A binder for this site on a nucleotide pyrophosphohydrolase from Lactobacillaceae has to cover a mostly helical surface where greasy side chains lie among acids, amides and lysines. The chemical problem is to bury the nonpolar parts without leaving the polar ones short of partners.

Target sequence: MDNEIIKKLIEFRDEREWSKYHTLKNLAISVNLEASEILEFFQWKDDLENDEKEQISEEIADTLIYLLYMCEKLDVNPNEIILNKIMKNKQRKWEKLENDERCNN

Starting antibody Fv: VH: QVQLQQSGPELVRPGASVKMSCKASGYTFTVSAMHWVKQRPGQALEWIGMIFPQAPYTTLNQKFRGKATLNVDKSSNTAYMQLSSLTSEDSAVYYCARFALKSAYWGQGTTLTVSS VL: DIQMTQSPASLSASVGETVTITCRASENIGSSLTWYQQKQGKSPQLLVYNADSLAEGVPSRFSGSGSGTQFSLKINSLQPEDFGGYFCQHSKNFLYTFGGGTKLEVK

The two are predicted to dock like this:
Amino acid sequence: MDNEIIKKLIEFRDEREWSKYHTLKNLAISVNLEASEILEFFQWKDDLENDEKEQISEEIADTLIYLLYMCEKLDVNPNEIILNKIMKNKQRKWEKLENDERCNN
Amino acid sequence: QVQLQQSGPELVRPGASVKMSCKASGYTFTVSAMHWVKQRPGQALEWIGMIFPQAPYTTLNQKFRGKATLNVDKSSNTAYMQLSSLTSEDSAVYYCARFALKSAYWGQGTTLTVSS
Amino acid sequence: DIQMTQSPASLSASVGETVTITCRASENIGSSLTWYQQKQGKSPQLLVYNADSLAEGVPSRFSGSGSGTQFSLKINSLQPEDFGGYFCQHSKNFLYTFGGGTKLEVK
């Protein structure tokens, strides 16, 4: 995640004086509401229509924006927490493979 | 409030190894990397490397490969750095640090003196 | 590795003057630049993150600017407490390099 994007998001929030509304609770609710907009594209169908890519991309962007505001609120670097989680997920696979080897031996 | 408490000063002989510690409090230890930084008297800061505590996962400055080893104990929220094959060039203050999104927290430093 | 060239290495100034310290990166680092102040015998203190965002509690006489490869820290109307060391740092791609530092001394 580019630090410039986070900087622009903070500027946008502050220009509108929205920082007082950005409690962690309100941001989490907003993430869930925007993610539900993504689900609507698939409520009664399995596939995305060819002309819906722009619309779903806007909802994906809104969801990401609120997640980034949560990172700012928590004072965590989104790139760090993502990388840390990727490495944790790789360790789970390694532990599973090691356990399978023990059982086979 | 975030605090990084480092172990006390060390005086060691050339060729030995030393292990220093950094105990973190006031934040969730596993959500950020712990960084280590070297500063010789009157010199610039020099990044040694960082460790992500969960996996754990270590990234070192190429200059310090074979010199520094980073570890963590998640149960005590403590990071460790071991320096090996010590020479007088290793005499310095060593800091642990957390670089968050909008803030940076530094330990008080551990002074290492390598002397015959 | 990305090299950080900080200048000047030392600088003499009087209280009330305005000074500028620069850092140059050997390749584009976007806005991933941080400025620290370090008083003698003390740990560094954060001044500016993301090239131009002031850390909490930092006086407005400090300002950061730049993007890409060229960055500046400006201190307007120097106060007695502003004398000391200043360092830049990049953080692109989870690699961290400090500039060589600037020693700001009272004239």
């Amino acid at each position: 995640m580019d630090n410039e994007i986070i900087k622009k998001l903070i500027e946008f929030r502050d220009e509108r004086e929205w920082s007082k509304y950005h409690t962690l609770k309100n941001l989490a609710i907003s993430v869930n509401l925007e993610a539900s907009e993504i689900l609507e594209f698939f409520q009664w169908k399995d596939d995305l229509e060819n002309d819906e890519k722009e619309q779903i991309s806007e909802e994906i962007a809104d969801t990401l924006i609120y997640l980034l505001y949560m990172c700012e609120k928590l004072d965590v670097n989104p790139n760090e927490i993502i990388l840390n989680k990727i490495m944790k997920n790789k360790q789970r696979k390694w532990e599973k493979l090691e356990n399978d080897e023990r059982c086979n031996n | 409030q975030v605090q990084l408490q480092q172990s006390g000063p060390e005086l060691v002989r050339p060729g030995a190894s030393v292990k220093m510690s950094c105990k973190a409090s006031g934040y969730t230890f596993t959500v950020s990397a712990m960084h280590w930084v070297k500063q010789r008297p009157g010199q610039a800061l020099e990044w040694i490397g960082m460790i992500f505590p969960q996996a754990p996962y270590t990234t070192l400055n190429q200059k310090f490969r074979g010199k520094a080893t980073l570890n963590v104990d998640k149960s005590s929220n403590t990071a460790y750095m071991q320096l090996s094959s010590l020479t007088s060039e290793d005499s310095a203050v060593y800091y642990c640090a957390r670089f968050a999104l909008k803030s940076a927290y530094w330990g008080q430093g551990t002074t290492l003196t390598v002397s015959s | 590795d990305i090299q950080m060239t900080q200048s000047p290495a030392s600088l003499s100034a009087s209280v009330g003057e305005t000074v500028t310290i620069t850092c140059r990166a050997s390749e584009n680092i976007g806005s991933s630049l941080t400025w620290y102040q370090q008083k003698q015998g003390k740990s560094p203190q954060l001044l500016v993150y993301n090239a131009d965002s002031l850390a909490e509690g930092v006086p407005s006489r400090f300002s950061g600017s730049g993007s890409g490869t060229q960055f500046s820290l400006k201190i307007n109307s120097l106060q007695p407490e502003d004398f000391g060391g200043y360092f830049c740092q990049h953080s692109k791609n989870f690699l961290y390099t400090f500039g060589g530092g600037t020693k700001l001394e009272v004239k």

Residues are numbered sequentially along each chain, not by an antibody scheme. Every structure and outcome here comes from computer prediction, with nothing measured in a laboratory. Each mutant is compared with the parent sequence, meaning the best design so far.

Q: Heavy-chain A100 rests against target D75, while heavy-chain S32 and Y105 graze target E80 and D75, respectively. What does S32V/A100V/Y105R do?

A: Predicted affinity is lower, and the parent sequence stays. No reliable binding pose emerges, so the contacts cannot show which mutation is responsible.

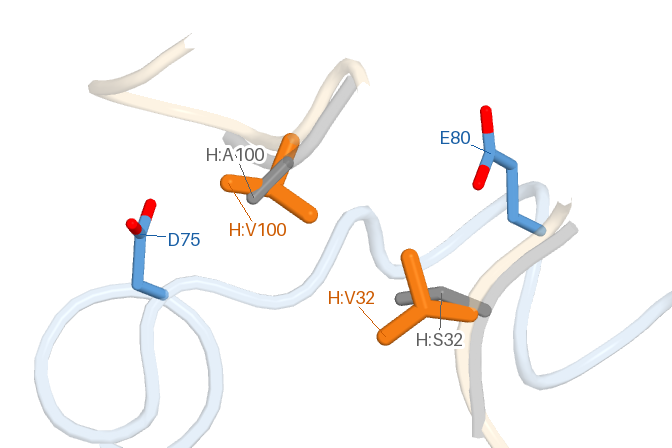
Heavy-chain A100V and S32V near target D75 and E80, with old side chains gray, new ones orange and target residues blue. Here and below, any dashes link polar atoms that lie close in one sampled model; a bond that most other predictions lack is treated as absent in the text.

Q: In CDR-H2, heavy-chain Q54 lies against target N84 and K88, and Y57 against target M87. How does Q54K/Y57I fare?

A: The pair is predicted to be harmful and is dropped. The pose is uncertain, though a lysine beside target K88 might be repelled.

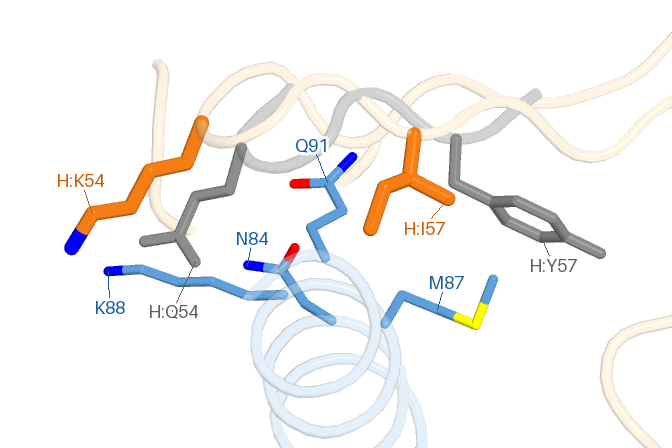
Heavy-chain Y57I and Q54K with target N84, M87, K88 and Q91.

Q: In CDR-H3, heavy-chain L101 touches target I6, E72, D75 and N77, and K102 forms a salt bridge with target E72. Both backbones hydrogen-bond to D75. What about L101V/K102R?

A: Predicted affinity falls, with no dependable pose. Both mutations preserve chemical class, so exact shape may matter in this loop.

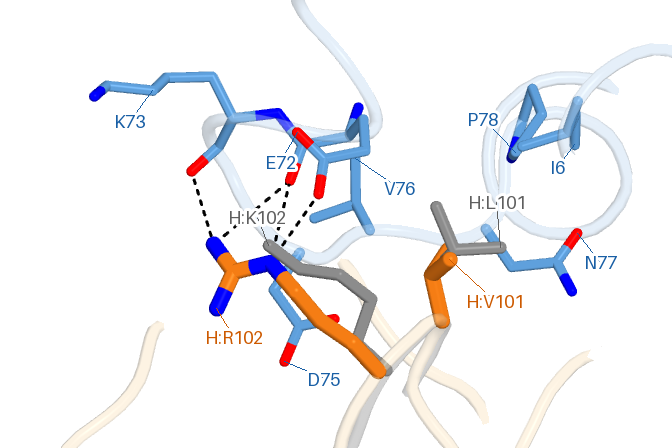
Heavy-chain L101V and K102R with target I6, E72, D75 and neighbors.

Q: What if heavy-chain Q54, against target N84 and K88, is changed alone, as Q54L?

A: This is predicted to be harmless but no improvement, so it is not kept. Leucine meets the same residues, suggesting that the amide is dispensable here.

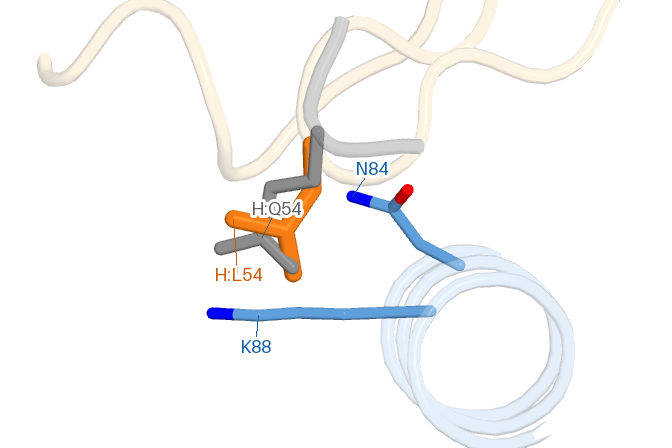
Heavy-chain Q54L with target N84 and K88.

Q: Heavy-chain Y57 covers target M87, and heavy-chain L101 sits between target I6 and the loop around D75. What follows from Y57T/L101R?

A: Predicted affinity is far lower, and no credible pose is found. Burying a charge beside target I6 is a plausible cost, but Y57T may contribute.

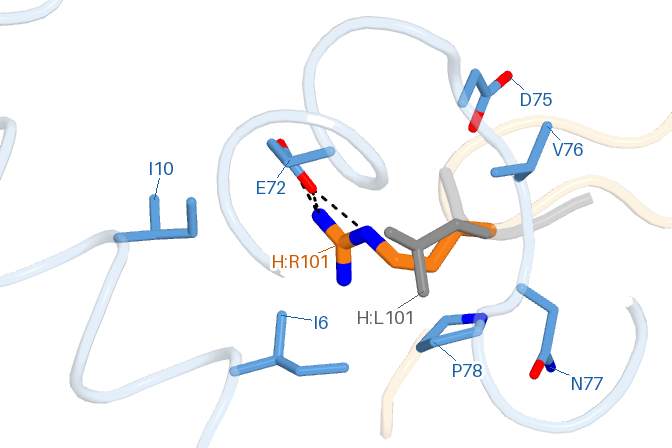
Heavy-chain L101R with target I6, I10, E72, D75 and neighbors.

Q: With heavy-chain S32 just brushing target E80 and Y57 on target M87, what does S32L/Y57V do?

A: Predicted affinity is about the same, and the parent sequence stands. Leucine leans on E80, valine still reaches M87, and the backbone of heavy-chain A33 gains a hydrogen bond to E80. A gain and a loss could be cancelling.

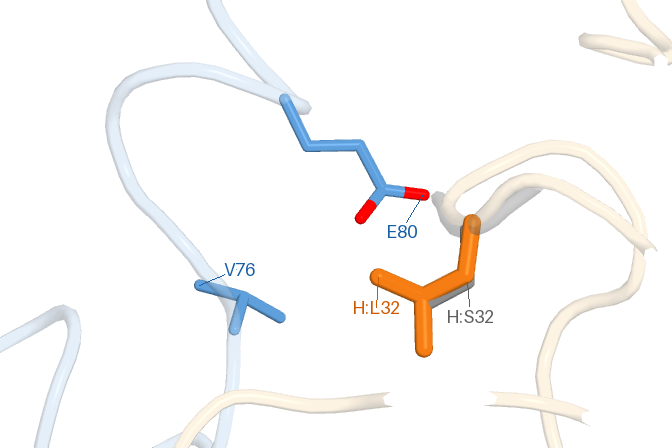
Heavy-chain S32L with target V76 and E80.

Q: Heavy-chain Y105 skims target D75, light-chain S32 hydrogen-bonds to target N3, and light-chain D52 pairs with target K7. How does heavy-chain Y105F with light-chain S32E/D52G compare?

A: The set is predicted to be harmless and is left behind. Phenylalanine makes no lasting contact, glutamate touches N3 but nears the like-charged target D2, and the salt bridge disappears. A new hydrogen bond from heavy-chain Q54 to target N84 may compensate.

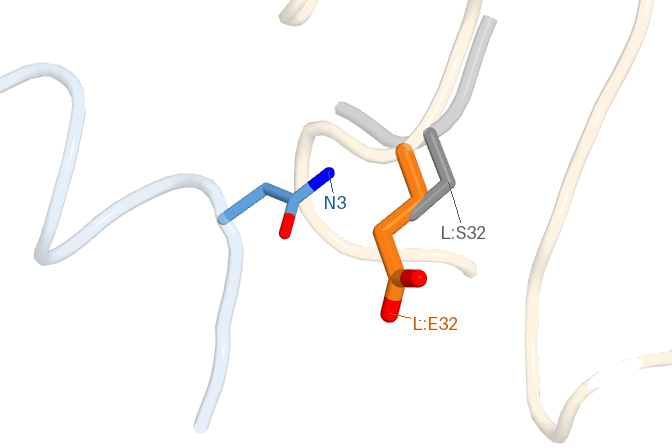
Light-chain S32E with target N3.

Q: Light-chain N50, in CDR-L2, hydrogen-bonds to target N3. What happens with N50W?

A: Predicted affinity is higher, and this mutant becomes the parent sequence. Tryptophan spreads over target N3, I6, K7 and I10, with a hydrogen bond involving backbone at K7. Its broad ring probably buries a nonpolar helix face that asparagine leaves open. Heavy-chain Q54 also gains a hydrogen bond to target N84, and Y57 reaches target L83.

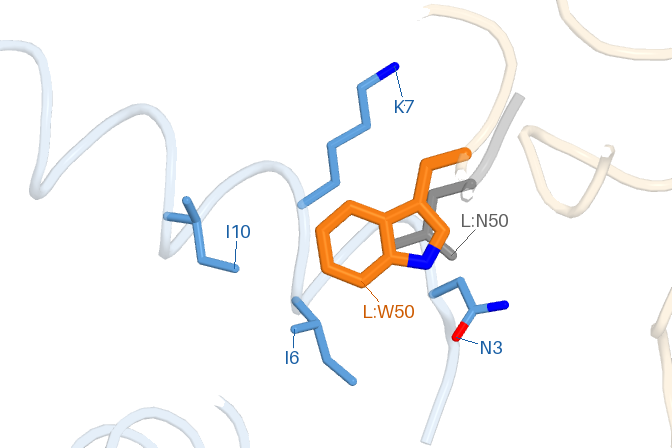
Light-chain N50W with target N3, I6, K7 and I10.

Q: Heavy-chain Y57 now spans target L83 and M87, and heavy-chain S103 hydrogen-bonds to target D75. What comes of Y57H/S103L?

A: Little changes in predicted affinity, so neither is retained. Histidine keeps only M87, leucine hardly reaches D75, and heavy-chain A55 loses a backbone hydrogen bond to target Q91. These contacts appear expendable.

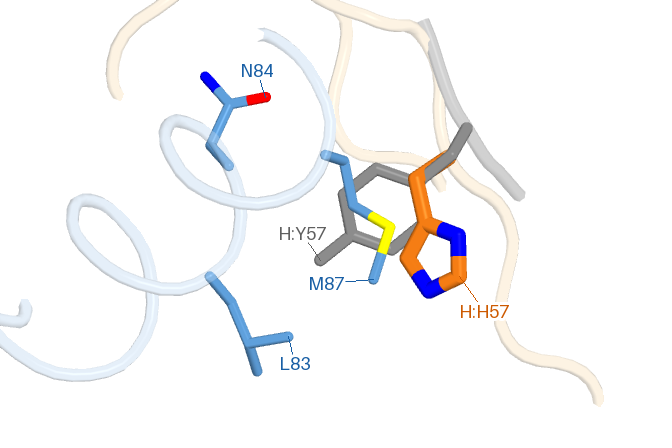
Heavy-chain Y57H with target L83, N84 and M87.

Q: Heavy-chain Q54 meets target N84 and K88, while L101 nestles among target I6, E72 and D75 to N77. What does Q54L/L101A do?

A: It is predicted to be harmful. L54 touches target N84, K85 and K88, but A101 keeps only its backbone bond to D75, and some other contacts fade. Since Q54L alone is tolerated in the starting design, losing the leucine at 101 is the likelier cause.

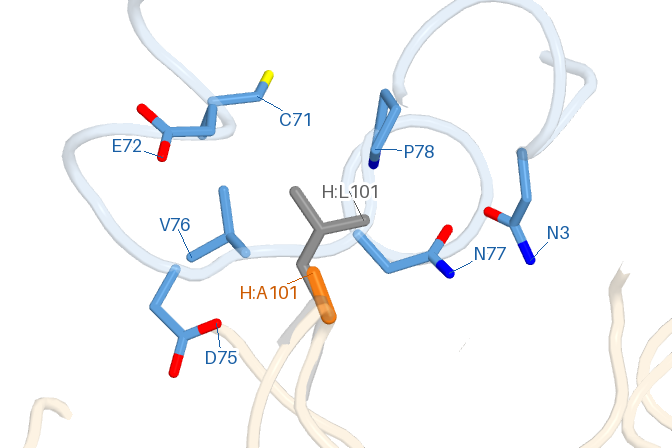
Heavy-chain L101A with target E72, D75, V76, N77 and neighbors.

Q: Heavy-chain V31 touches target V76, heavy-chain K102 pairs with target E72 near target R13, and light-chain W50 covers the target's first helix. What about heavy-chain V31Y/K102A with light-chain W50Y?

A: Predicted affinity drops steeply, and the pose becomes unreliable. Removing a salt bridge, shrinking the ring and adding bulk near V76 could each be costly.

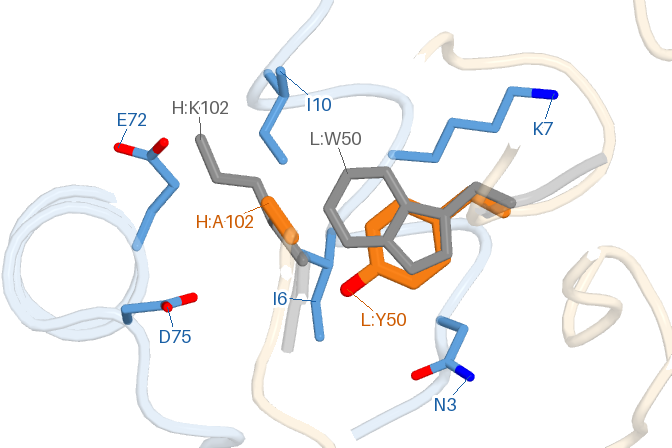
Light-chain W50Y and heavy-chain K102A with target I6, K7, I10, E72 and neighbors.

Q: Heavy-chain S32 grazes target E80, light-chain G30 has no stable contact, and light-chain S32 hydrogen-bonds to target N3. How does heavy-chain S32L with light-chain G30Y/S32D fare?

A: Together they are predicted to be helpful, and all are carried forward. Leucine reaches target V76, tyrosine lies over target D2 and E4, and aspartate keeps the N3 bond despite nearby D2. Added coverage may outweigh lost contacts at heavy-chain V31, Q54 and Y57, though no mutation can be credited alone.

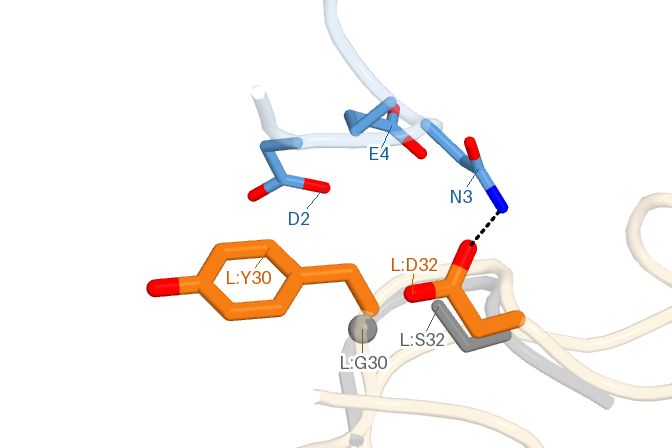
Light-chain S32D and G30Y with target D2, N3 and E4.

Q: Heavy-chain L32 touches target V76, and light-chain D52 forms a salt bridge with target K7. What results from heavy-chain L32A with light-chain D52Y?

A: This mutant has lower predicted affinity. Alanine loses touch with the target, and tyrosine lies along K7 without balancing its charge. An earlier mutant tolerates losing that bridge, so the missing leucine may matter more.

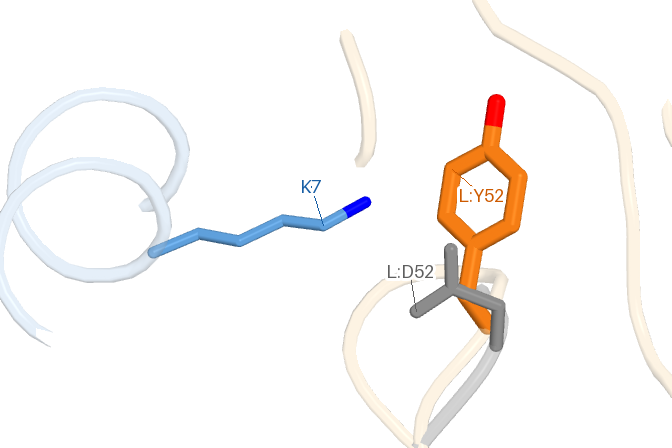
Light-chain D52Y with target K7.

Q: Heavy-chain P53, in CDR-H2, makes no lasting target contact. What does P53L do?

A: Predicted affinity rises, giving a new parent sequence. Leucine makes no lasting contact either, but heavy-chain L32 shifts onto target E80 and I81 and A55 reaches target K88, while some other contacts lapse. Removing proline may let the loop settle differently.

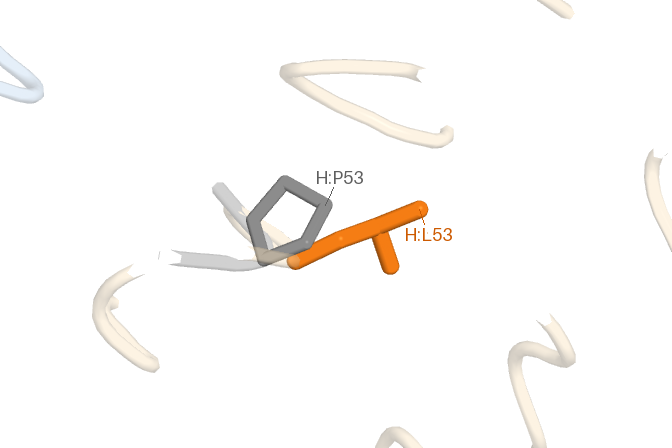
Heavy-chain P53L, with no target residue close enough to draw.

Q: Light-chain K92 and L95, in CDR-L3, have no steady hold on the target. What about K92H/L95R?

A: The pair is predicted to be harmless and is not adopted. Histidine only brushes target D2 and arginine finds no partner, which fits the lack of change.

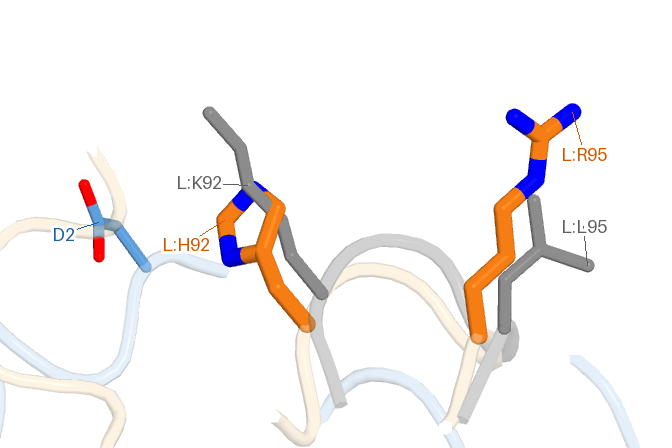
Light-chain K92H and L95R with target D2.

Q: Heavy-chain L101 contacts target I6, E72 and D75 to N77. How does its isomer do, in L101I?

A: Predicted affinity is lower. Isoleucine retains V76, N77 and a backbone bond to D75 but loses I6 and E72. Branching closer to the backbone apparently spoils the fit, even at equal size.

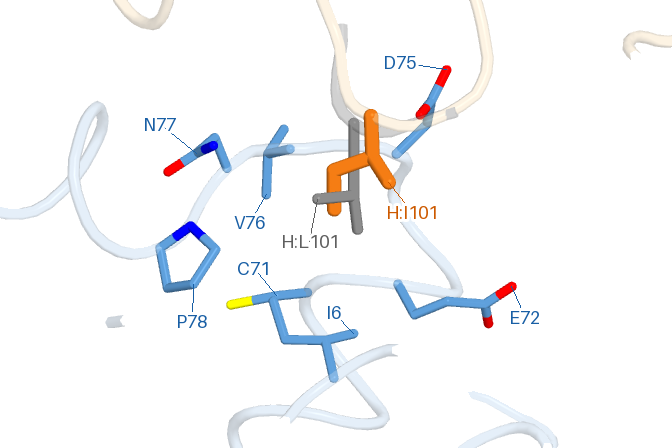
Heavy-chain L101I with target I6, E72, D75, V76 and neighbors.

Q: Heavy-chain L32 rests on target E80 and I81, and light-chain W50 on target N3, I6, K7 and I10. What happens with heavy-chain L32S and light-chain W50N?

A: These reversions are predicted to be very harmful. Serine scarcely reaches E80, and asparagine offers only its N3 hydrogen bond. The likely cost is uncovered nonpolar surface on both helices.

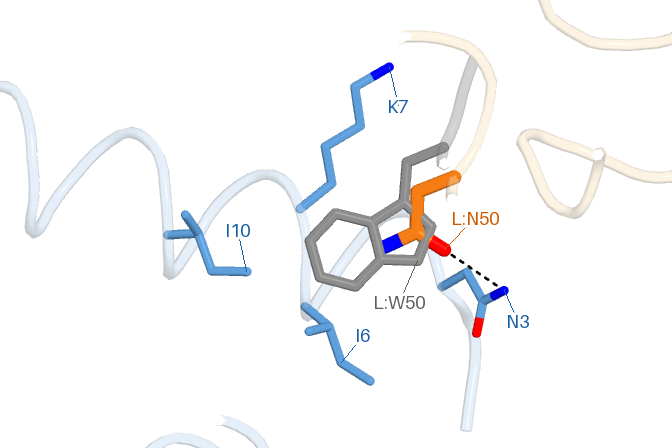
Light-chain W50N with target N3, I6, K7 and I10.

Q: Neither heavy-chain T58 nor light-chain L95 steadily touches the target. What does heavy-chain T58S with light-chain L95R do?

A: The combination is predicted to be helpful and is kept. Neither new residue holds the target, but heavy-chain A55 gains target N84, and P56 gains target M87 and Q91. CDR-H2 may be repositioning, though the contacts do not explain how.

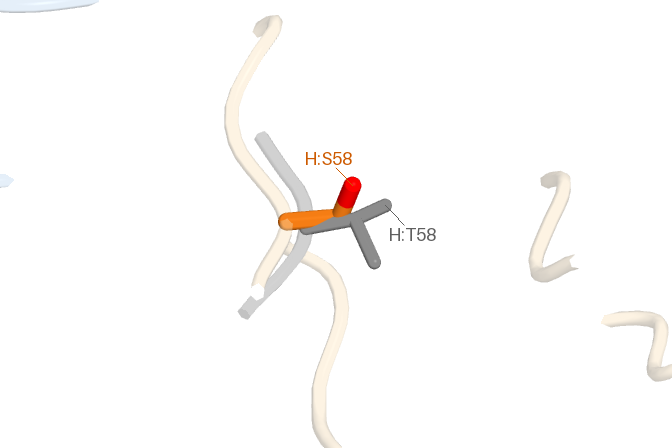
Heavy-chain T58S, with no target residue close enough to draw.

That mutant is the best overall, with a confidently modelled interface and far higher predicted affinity than the start. It carries heavy-chain S32L/P53L/T58S and light-chain G30Y/S32D/N50W/L95R.

Final sequence: VH: QVQLQQSGPELVRPGASVKMSCKASGYTFTVLAMHWVKQRPGQALEWIGMIFLQAPYSTLNQKFRGKATLNVDKSSNTAYMQLSSLTSEDSAVYYCARFALKSAYWGQGTTLTVSS VL: DIQMTQSPASLSASVGETVTITCRASENIYSDLTWYQQKQGKSPQLLVYWADSLAEGVPSRFSGSGSGTQFSLKINSLQPEDFGGYFCQHSKNFRYTFGGGTKLEVK

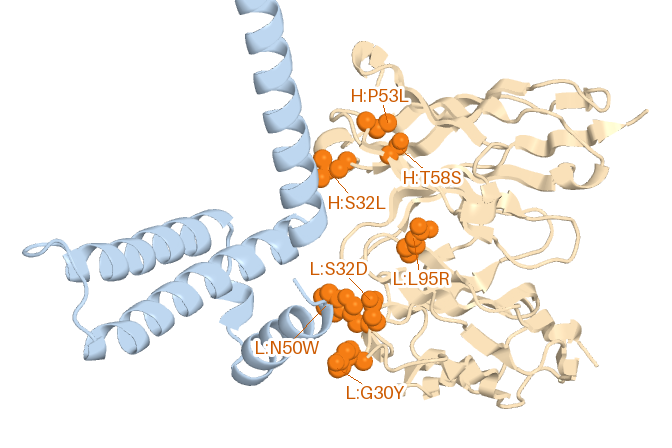
The final complex, with the target pale blue, the binder pale orange and changed side chains as orange spheres.

The predictions favor nonpolar side chains of the right shape: tryptophan at light-chain 50 over target I6, K7 and I10, leucine at heavy-chain 101 between target I6 and the D75 loop, and probably leucine at heavy-chain 32 against target E80 and I81. Heavy-chain F52 and light-chain F94, never varied, add aromatic cover around target L83. In the final model, heavy-chain K102 and R98 balance target E72 and E80, light-chain D52 meets target K7, and the CDR-H3 backbone hydrogen-bonds to target D75.

The predictions also favor leucine over proline at heavy-chain 53, away from direct contact, and allow some latitude at heavy-chain 54 and 57. They argue against shrinking the main nonpolar side chains or replacing heavy-chain L101, even with isoleucine. Changing heavy-chain K102 also looks risky, although it is only tested alongside other mutations.